# Editing an antibody Fv against a DUF86 domain-containing protein

The target is a DUF86 domain-containing protein from Alphaproteobacteria.

Target sequence: MTRSKREPGDYLNDILENAVTLKSFVQGLSFDDFSADMKTQYAVARALEIIGEATKRIPEDIRNSNPHIPWRKMAGMRDVLTHEYEGVSASILYHTATNEIDQIIEPLRAVVAALDQSD

Starting Fv, with heavy (HC) and light (LC) chains each numbered sequentially: VH: EVQLVESGPALVKPTQTLTLTCSFSGFSLSTSNVAVSWIRQPPGKALEWLALIWIVSGGSYITYSSSLKTRLTISKDTSKSQVVLTMTNMDPVDTATYYCARELNGFLSANDAFGLWGRGTLVTVSS VL: QPVLTQPPSASGTPGQRVTISCSGSSSNIGSYYVSWYQQVPGTAPKLLIYGNTNRASGVPDRFSGSKSATSASLAISGLQSEDEADYYCAAEVYRGDYEEVFGGGTKLTVL

A model of the two together, with the target as the first chain:
Amino acid sequence: MTRSKREPGDYLNDILENAVTLKSFVQGLSFDDFSADMKTQYAVARALEIIGEATKRIPEDIRNSNPHIPWRKMAGMRDVLTHEYEGVSASILYHTATNEIDQIIEPLRAVVAALDQSD
Amino acid sequence: EVQLVESGPALVKPTQTLTLTCSFSGFSLSTSNVAVSWIRQPPGKALEWLALIWIVSGGSYITYSSSLKTRLTISKDTSKSQVVLTMTNMDPVDTATYYCARELNGFLSANDAFGLWGRGTLVTVSS
Amino acid sequence: QPVLTQPPSASGTPGQRVTISCSGSSSNIGSYYVSWYQQVPGTAPKLLIYGNTNRASGVPDRFSGSKSATSASLAISGLQSEDEADYYCAAEVYRGDYEEVFGGGTKLTVL
């Protein structure tokens, strides 16, 4: 079994889809609700890890053309979220999902749109 | 309130391994989101970046200067709130003041810089 | 090889405007944010400018940064004697992984 070859736009869409999805996981939750909800914490962490893996596949020229996107931190995200025995702090996961993830969603939509136009 | 302090030997002989420690006060590495670099400056010369470790609740991401990668190891000790740099096979040209420095921005910020520096520690490599 | 080029020295008199340049390439300044550091002799560097144009906390508004294509500039207006220091630009670069690179530094003399 072989995987089909994926275009840079496919990885960008994976990032975007997971960013939007993890935001929906925390919609309407207080921090206290989120802190008591291990299932949702795991779902947010997993979405961030997928974002990290997909970012590592983004070509250098796309990254270099879009310096306002935090490519280094996105690419390192799986590495920092992977723990042998313990997960990432609920406070970091919640803040990322509620306050920071929006900063990458619209810029990523613009990158995807630019690639479609150059088709 | 938050401080970084470098410590290590003032004198190292050629071929020995240098071990430097960056100690933190004012927060815990086990619950924090922090990125720390080591940067050196030979006397009278320019700054040179060596390595970075990004620590999130005890997990980490590491990068090295490509020209020095084979000689460098950066690691963390969360129980001591420390970051450790080792550099193998020291040579007199490695004589420098060694700094640790912290980025200021958050988890998903592209707009980072070294906003907090330690005072530096001079390491002389001589017979 | 050095990636970011700065003039080794600059000078001005009190009250003048001085500009320090930082020349790079499309793979560093052209693609990544630039930061600027001040280093008074015998002390650690201090962050002045990040994100090309943003002043760090406590930095007077007479310090400003700009970026055009693959070059960046630090401008100091209303030059003061305490501005005498070394100034470094810095940017990220990708060489198989992300690295930071510093310019060679500029010694600013206030006449």

All structures and outcomes here are computed predictions of the interface, and none has been checked by experiment.

Step 1. HC Leu108→Asn + HC Ser109→Glu ranks far worse than the starting Fv, which remains the working design. In CDR-H3, HC Leu108 lies against target Pro70, Thr96, Glu100 and Ile101, while HC Ser109 only grazes the target. The variant cannot be placed reliably, so its contacts are unknown. Putting polar groups at a partly hydrophobic site is a plausible cost, but either edit could be responsible.

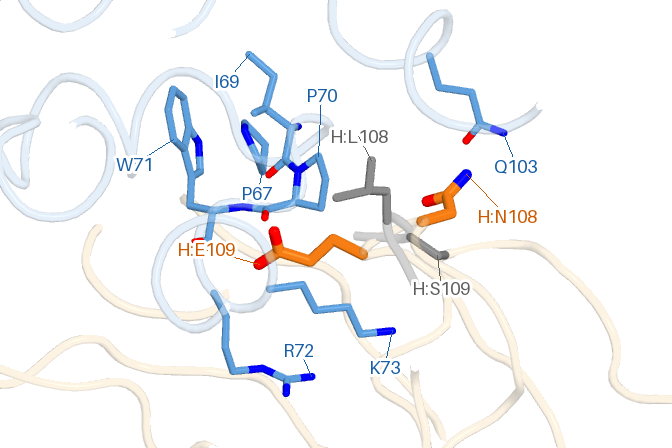
HC Leu108→Asn + HC Ser109→Glu laid onto the earlier pose near target Pro70, Lys73 and Gln103, with old side chains gray, new ones orange and target residues blue. These views use one predicted model apiece and draw its polar contacts as dashes; only those that persist from model to model count as bonds in the text.

Step 2. HC Phe107→Arg gives a far poorer predicted binder. The CDR-H3 phenylalanine rests on target Met77, Ile92 and Thr96, and its backbone hydrogen-bonds to target Glu100. With arginine, no dependable binding arrangement emerges. This largely nonpolar patch probably cannot repay the cost of stripping water from a charged group.

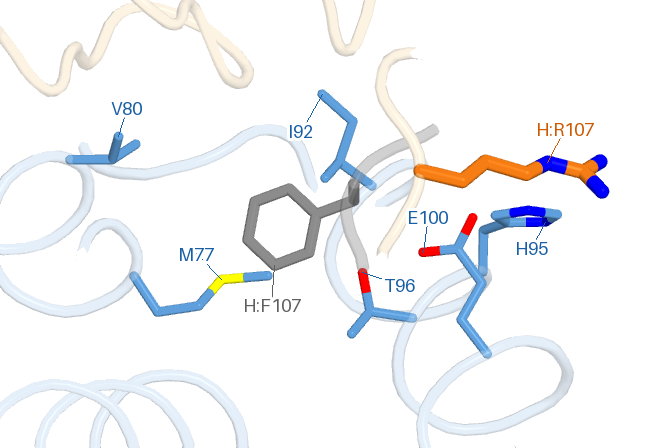
HC Phe107→Arg with target Met77, Ile92, Thr96 and Glu100.

Step 3. HC Ser60→Tyr + HC Leu108→Trp is predicted to be very harmful. HC Ser60, in CDR-H2, makes only glancing contact with target Asp79 and Val80, whereas HC Leu108 is already well seated. Both replacements add bulk, so crowding is possible, but the model settles on no trustworthy pose in which to check.

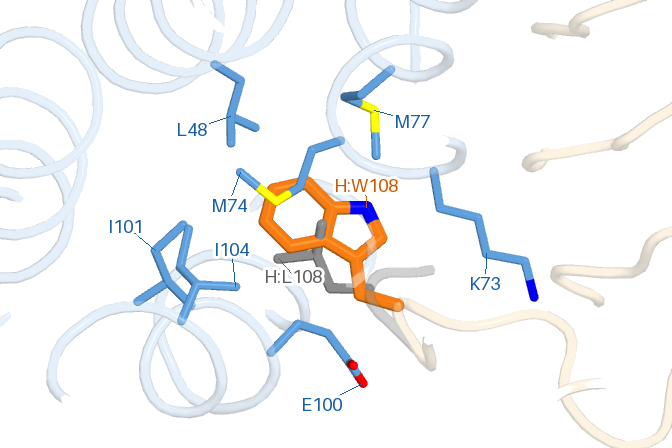
HC Leu108→Trp with target Lys73, Met74, Met77, Glu100 and Ile101.

Step 4. HC Tyr61→Ser + LC Tyr33→Ile ranks far better and becomes the working design. In CDR-H2, the tyrosine lay against target Gly76 and Asp79, which serine hardly reaches. In CDR-L1, isoleucine keeps the contact with target His68 and adds Pro67, a natural partner for an aliphatic side chain. Elsewhere, HC Leu52 meets target Arg72, LC Tyr94 meets target Arg63, and HC Glu103 gains a salt bridge to target Lys73, although hydrogen bonds from CDR-L1 to target Asn64 disappear. Removing the rings may let the Fv settle more comfortably, with the credit belonging to the pair.

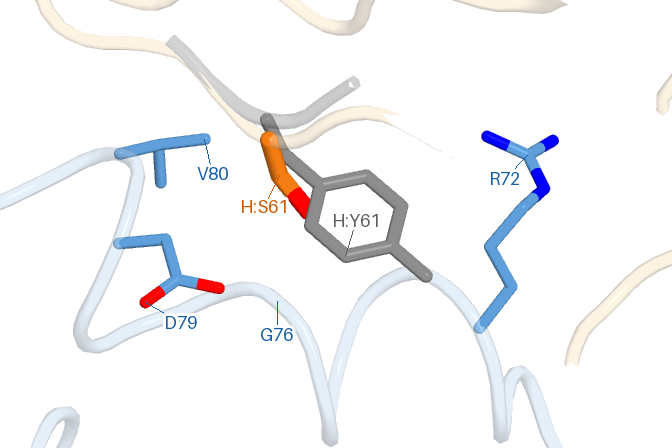
HC Tyr61→Ser with target Arg72, Gly76, Asp79 and Val80.

Step 5. With HC Gly59→Ile, the Fv is predicted to bind much more weakly. This CDR-H2 glycine only skims target Val80 and His83, and isoleucine makes fuller contact with both, so the contacts do not explain the loss. Glycine allows backbone angles that a β-branched residue resists, and the loop may need that freedom.

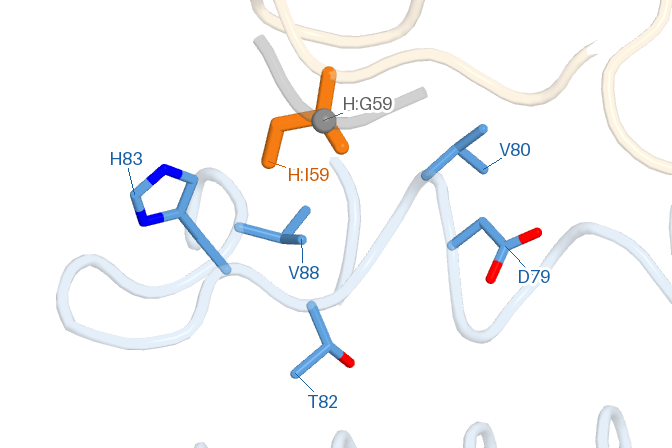
HC Gly59→Ile with target Asp79, Val80, His83 and Val88.

Step 6. HC Asp112→Ile ranks worse. The CDR-H3 aspartate forms a salt bridge with target Lys73, while isoleucine merely brushes that lysine and the neighbouring Arg72. LC Tyr98 gains hydrogen bonds to target Arg63 and the Trp71 backbone, but these apparently do not make up for removing a negative charge beside a basic patch.

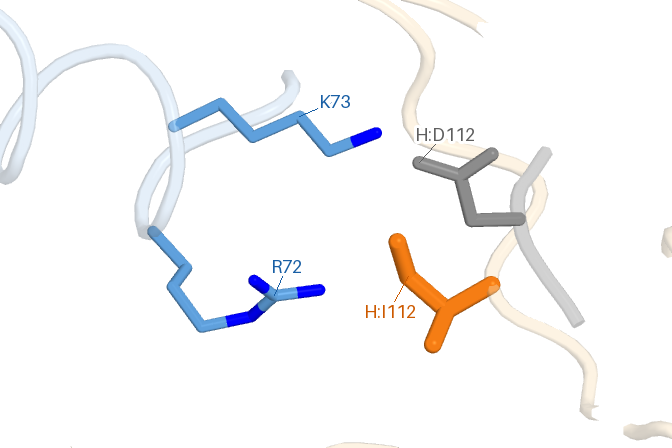
HC Asp112→Ile with target Arg72 and Lys73.

Step 7. The pair HC Gly59→Tyr + HC Leu108→Ser makes a much poorer predicted binder. Tyrosine reaches target Val80, Glu86 and Gly87. Serine hydrogen-bonds to target Gln103 but gives up leucine's contacts with target Pro70, Met77, Glu100 and Ile101, including the backbone hydrogen bond. HC Glu103 also loses its bridge to target Lys73. Lost hydrophobic burial is a likely cost, though step 5 suggests that replacing the glycine could be enough by itself.

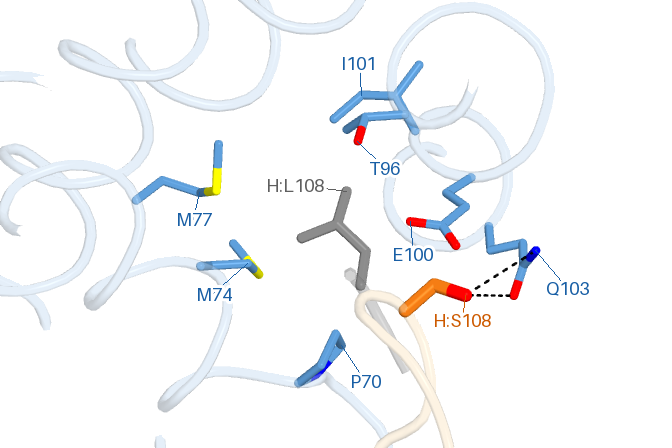
HC Leu108→Ser with target Pro70, Met77, Glu100, Ile101 and Gln103.

Step 8. HC Trp54→Val is predicted to be strongly harmful. The broad CDR-H2 indole covers target Lys73, Gly76 and Val80, whereas valine makes only faint contact with target Arg72 and Val80. A helix glycine leaves a shallow surface that suits a flat ring, and valine is probably too short to cover it.

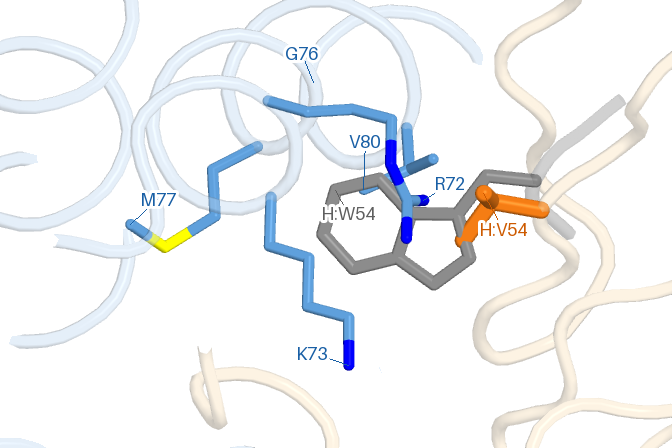
HC Trp54→Val with target Arg72, Lys73, Gly76 and Val80.

Step 9. LC Val93→Phe yields a better predicted binder and is carried forward. In CDR-L3, valine scarcely reaches target Asn64, while phenylalanine lies against it. An aromatic face can sit well on a planar amide, and the added contact seems to outweigh the loss of the salt bridge between HC Glu103 and target Lys73.

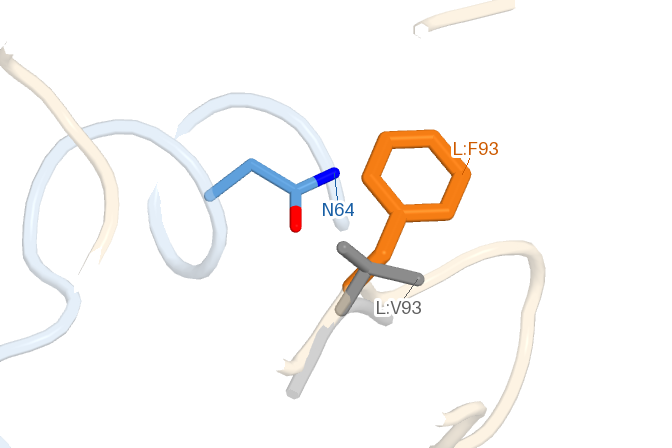
LC Val93→Phe with target Asn64.

Step 10. HC Phe107→Ile + HC Ala113→Gly ranks better, and both edits join the working design. Isoleucine retains target Ile92, Thr96 and the backbone hydrogen bond to Glu100, and now nestles against Glu100 in place of Met77. Unlike the arginine of step 2, it keeps the position hydrophobic. HC 113 has no lasting target contact as either residue, so any effect there is presumably through the shape of CDR-H3. HC Glu103 regains its bridge to target Lys73, and HC Ala110 leaves target His68. The contributions of the two edits cannot be separated.

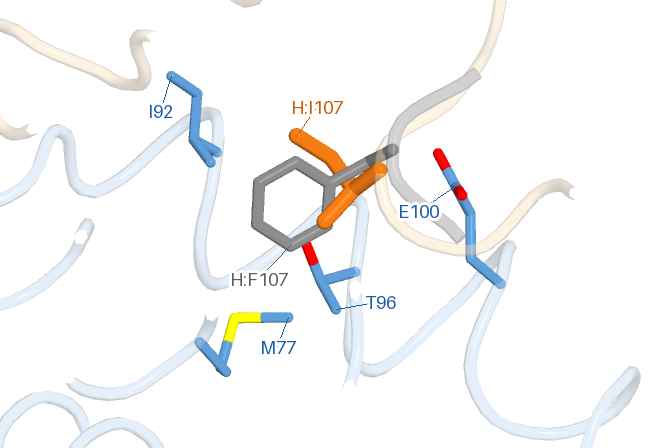
HC Phe107→Ile with target Met77, Ile92, Thr96 and Glu100.

Step 11. After LC Ser31→Leu + LC Tyr94→Phe, the design ranks far worse. LC Ser31 sits against target Ser65 and Pro67, which leucine touches only lightly. LC Tyr94, in CDR-L3, contacts target Arg63, Asn64, Trp71 and Arg72 and hydrogen-bonds to the Arg72 backbone. Phenylalanine lacks the hydroxyl for that bond and lies against target Glu60 and Arg63 instead. LC Glu92 gains a salt bridge to target Arg72, but HC Asn111 and LC Gly96 lose hydrogen bonds. The hydroxyl may anchor the ring, although this pair does not isolate it.

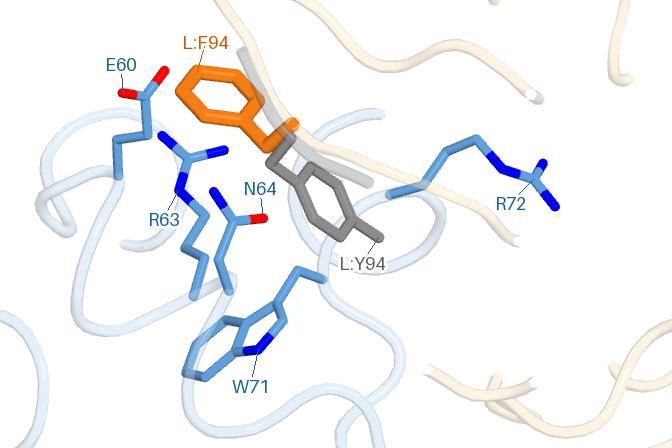
LC Tyr94→Phe with target Glu60, Arg63, Asn64, Trp71 and Arg72.

Step 12. HC Gly59→Arg + LC Ile33→Tyr is predicted to bind far more weakly. The edits replace the CDR-H2 glycine and undo half of step 4, where isoleucine came to rest on target Pro67 and His68. The resulting pose is too uncertain to interpret. The outcome fits a need for glycine at HC 59, but the restored tyrosine may contribute.

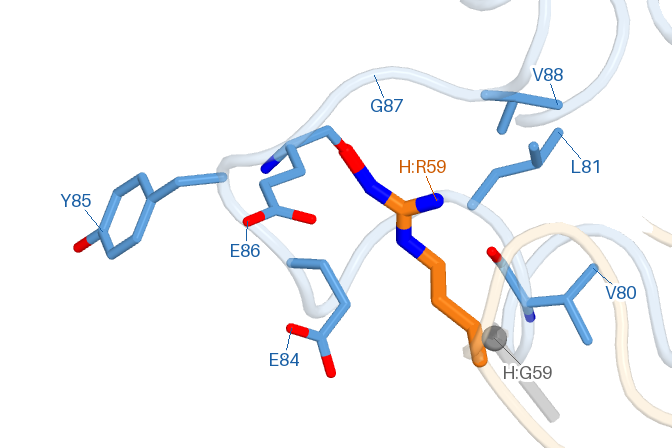
HC Gly59→Arg with target Val80, Glu84, Glu86 and Val88.

Step 13. HC Ser61→Arg ranks much worse. In the working design, serine sits against target Gly76. Arginine keeps that contact and forms a salt bridge with target Asp79, but also brings its positive charge close to target Lys56. HC Ile107 loses its packing against target Glu100, and LC Gly96 its hydrogen bond to target Arg63. Repulsion and bulk probably outweigh the new bridge, and a preference for a small residue would also fit step 4.

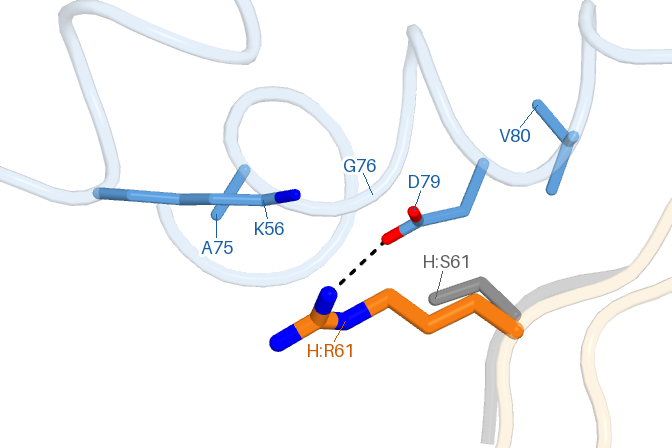
HC Ser61→Arg with target Lys56, Gly76 and Asp79.

Step 14. LC Ser31→Thr is predicted to be harmless but brings no gain, so serine stays. Threonine keeps the contact with target Pro67 and drops Ser65, while HC Ile107 slips off target Ile92. This CDR-L1 position appears to tolerate a similarly small, polar side chain.

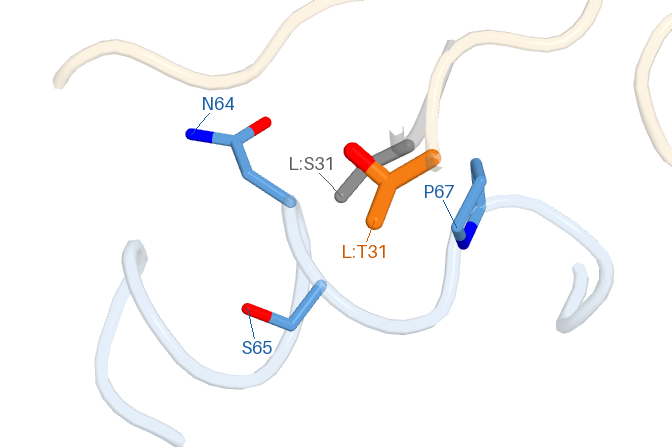
LC Ser31→Thr with target Asn64, Ser65 and Pro67.

Step 15. HC Ser32→Asp leaves the ranking about the same and is not kept. The CDR-H1 serine has no persistent target contact, and aspartate only grazes target Ile92. HC Ser57 picks up target Val88. The new charge probably stays in solvent, where it matters little.

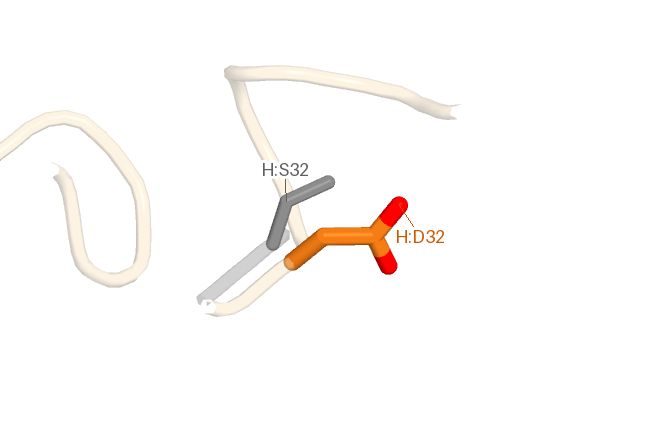
HC Ser32→Asp, with no target residue close enough to be drawn.

Step 16. A far poorer predicted binder results from HC Gly106→Tyr. The backbone hydrogen bond to target Lys73 survives, but the ring finds no partner of its own. HC Ala110 regains target His68, while HC Asn111 loses its hydrogen bond to the target Pro67 backbone. These shifts hardly explain so large a drop, and CDR-H3 may depend on glycine for its conformation.

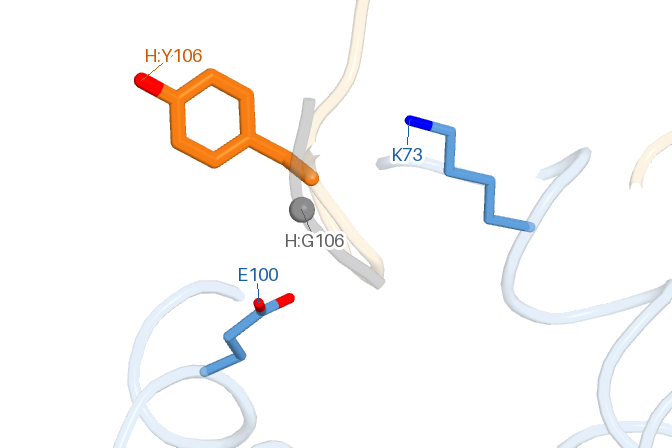
HC Gly106→Tyr with target Lys73 and Glu100.

Step 17. HC Ala110→Trp + LC Ser31→Tyr is predicted to be very harmful, and the working design stands. Alanine touches just target Pro70, whereas tryptophan extends to a broad surface that includes target Lys73, Met74, Met77, Ile101 and Ile104. At LC 31, tyrosine trades target Ser65 and Pro67 for His68. The whole pose shifts, pulling HC Trp54 off target Val80 and HC Val56 off target Val80 and Ile92. The added bulk seems to win local contact at the expense of the CDR-H2 fit, though neither edit can be blamed alone.

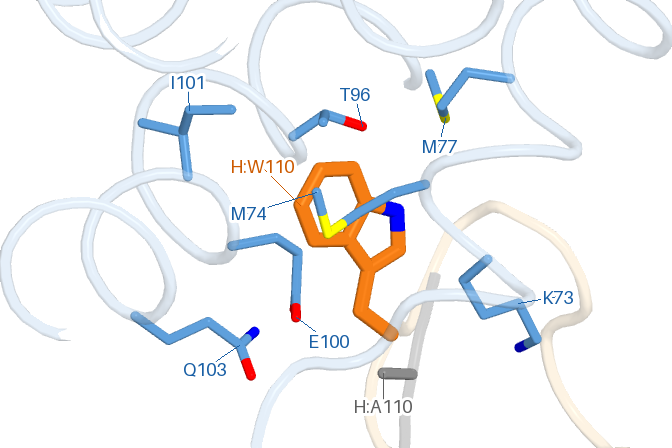
HC Ala110→Trp, with the old binder laid onto the new pose, near target Lys73, Met74, Met77, Glu100 and Ile101.

The best design overall is the one from step 10, carrying HC Tyr61→Ser + HC Phe107→Ile + HC Ala113→Gly + LC Tyr33→Ile + LC Val93→Phe. It ranks far better than the start, and its interface is predicted with confidence.

Final sequence: VH: EVQLVESGPALVKPTQTLTLTCSFSGFSLSTSNVAVSWIRQPPGKALEWLALIWIVSGGSSITYSSSLKTRLTISKDTSKSQVVLTMTNMDPVDTATYYCARELNGILSANDGFGLWGRGTLVTVSS VL: QPVLTQPPSASGTPGQRVTISCSGSSSNIGSYIVSWYQQVPGTAPKLLIYGNTNRASGVPDRFSGSKSATSASLAISGLQSEDEADYYCAAEFYRGDYEEVFGGGTKLTVL

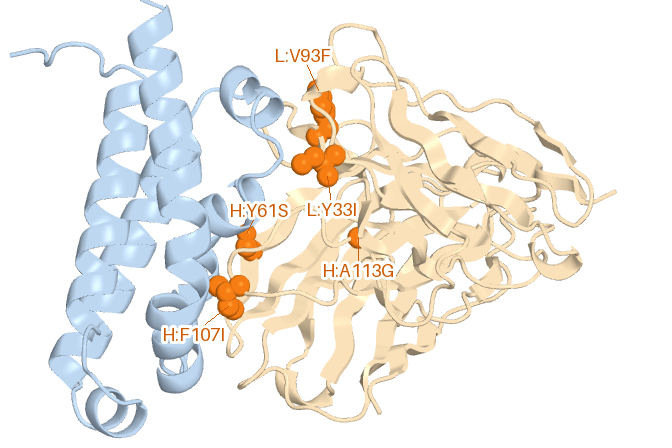
The whole final complex, with the target pale blue, the binder pale orange and side chains that differ from the start shown as orange spheres.

Against this target, the predictions favor hydrophobic side chains of moderate size at HC 107 and HC 108, covering target Met77, Ile92, Thr96 and Ile101 while their backbones hydrogen-bond to target Glu100. They favor tryptophan at HC 54 over target Gly76 and Val80, and acidic residues at HC 103 and HC 112 facing the target's Arg72 and Lys73 patch. On the light chain, phenylalanine at LC 93 suits target Asn64. Paired edits also support isoleucine at LC 33 beside target Pro67 and His68, and tyrosine at LC 94 bonding to the target Arg72 backbone.

The predictions further favor glycine at HC 59 and HC 106, a small neutral residue at HC 61 and, less certainly, small residues at HC 110 and LC 31. They disfavor arginine at HC 107 or HC 61, loss of the charge at HC 112, and bulk that gains contacts in one place while disturbing the fit elsewhere.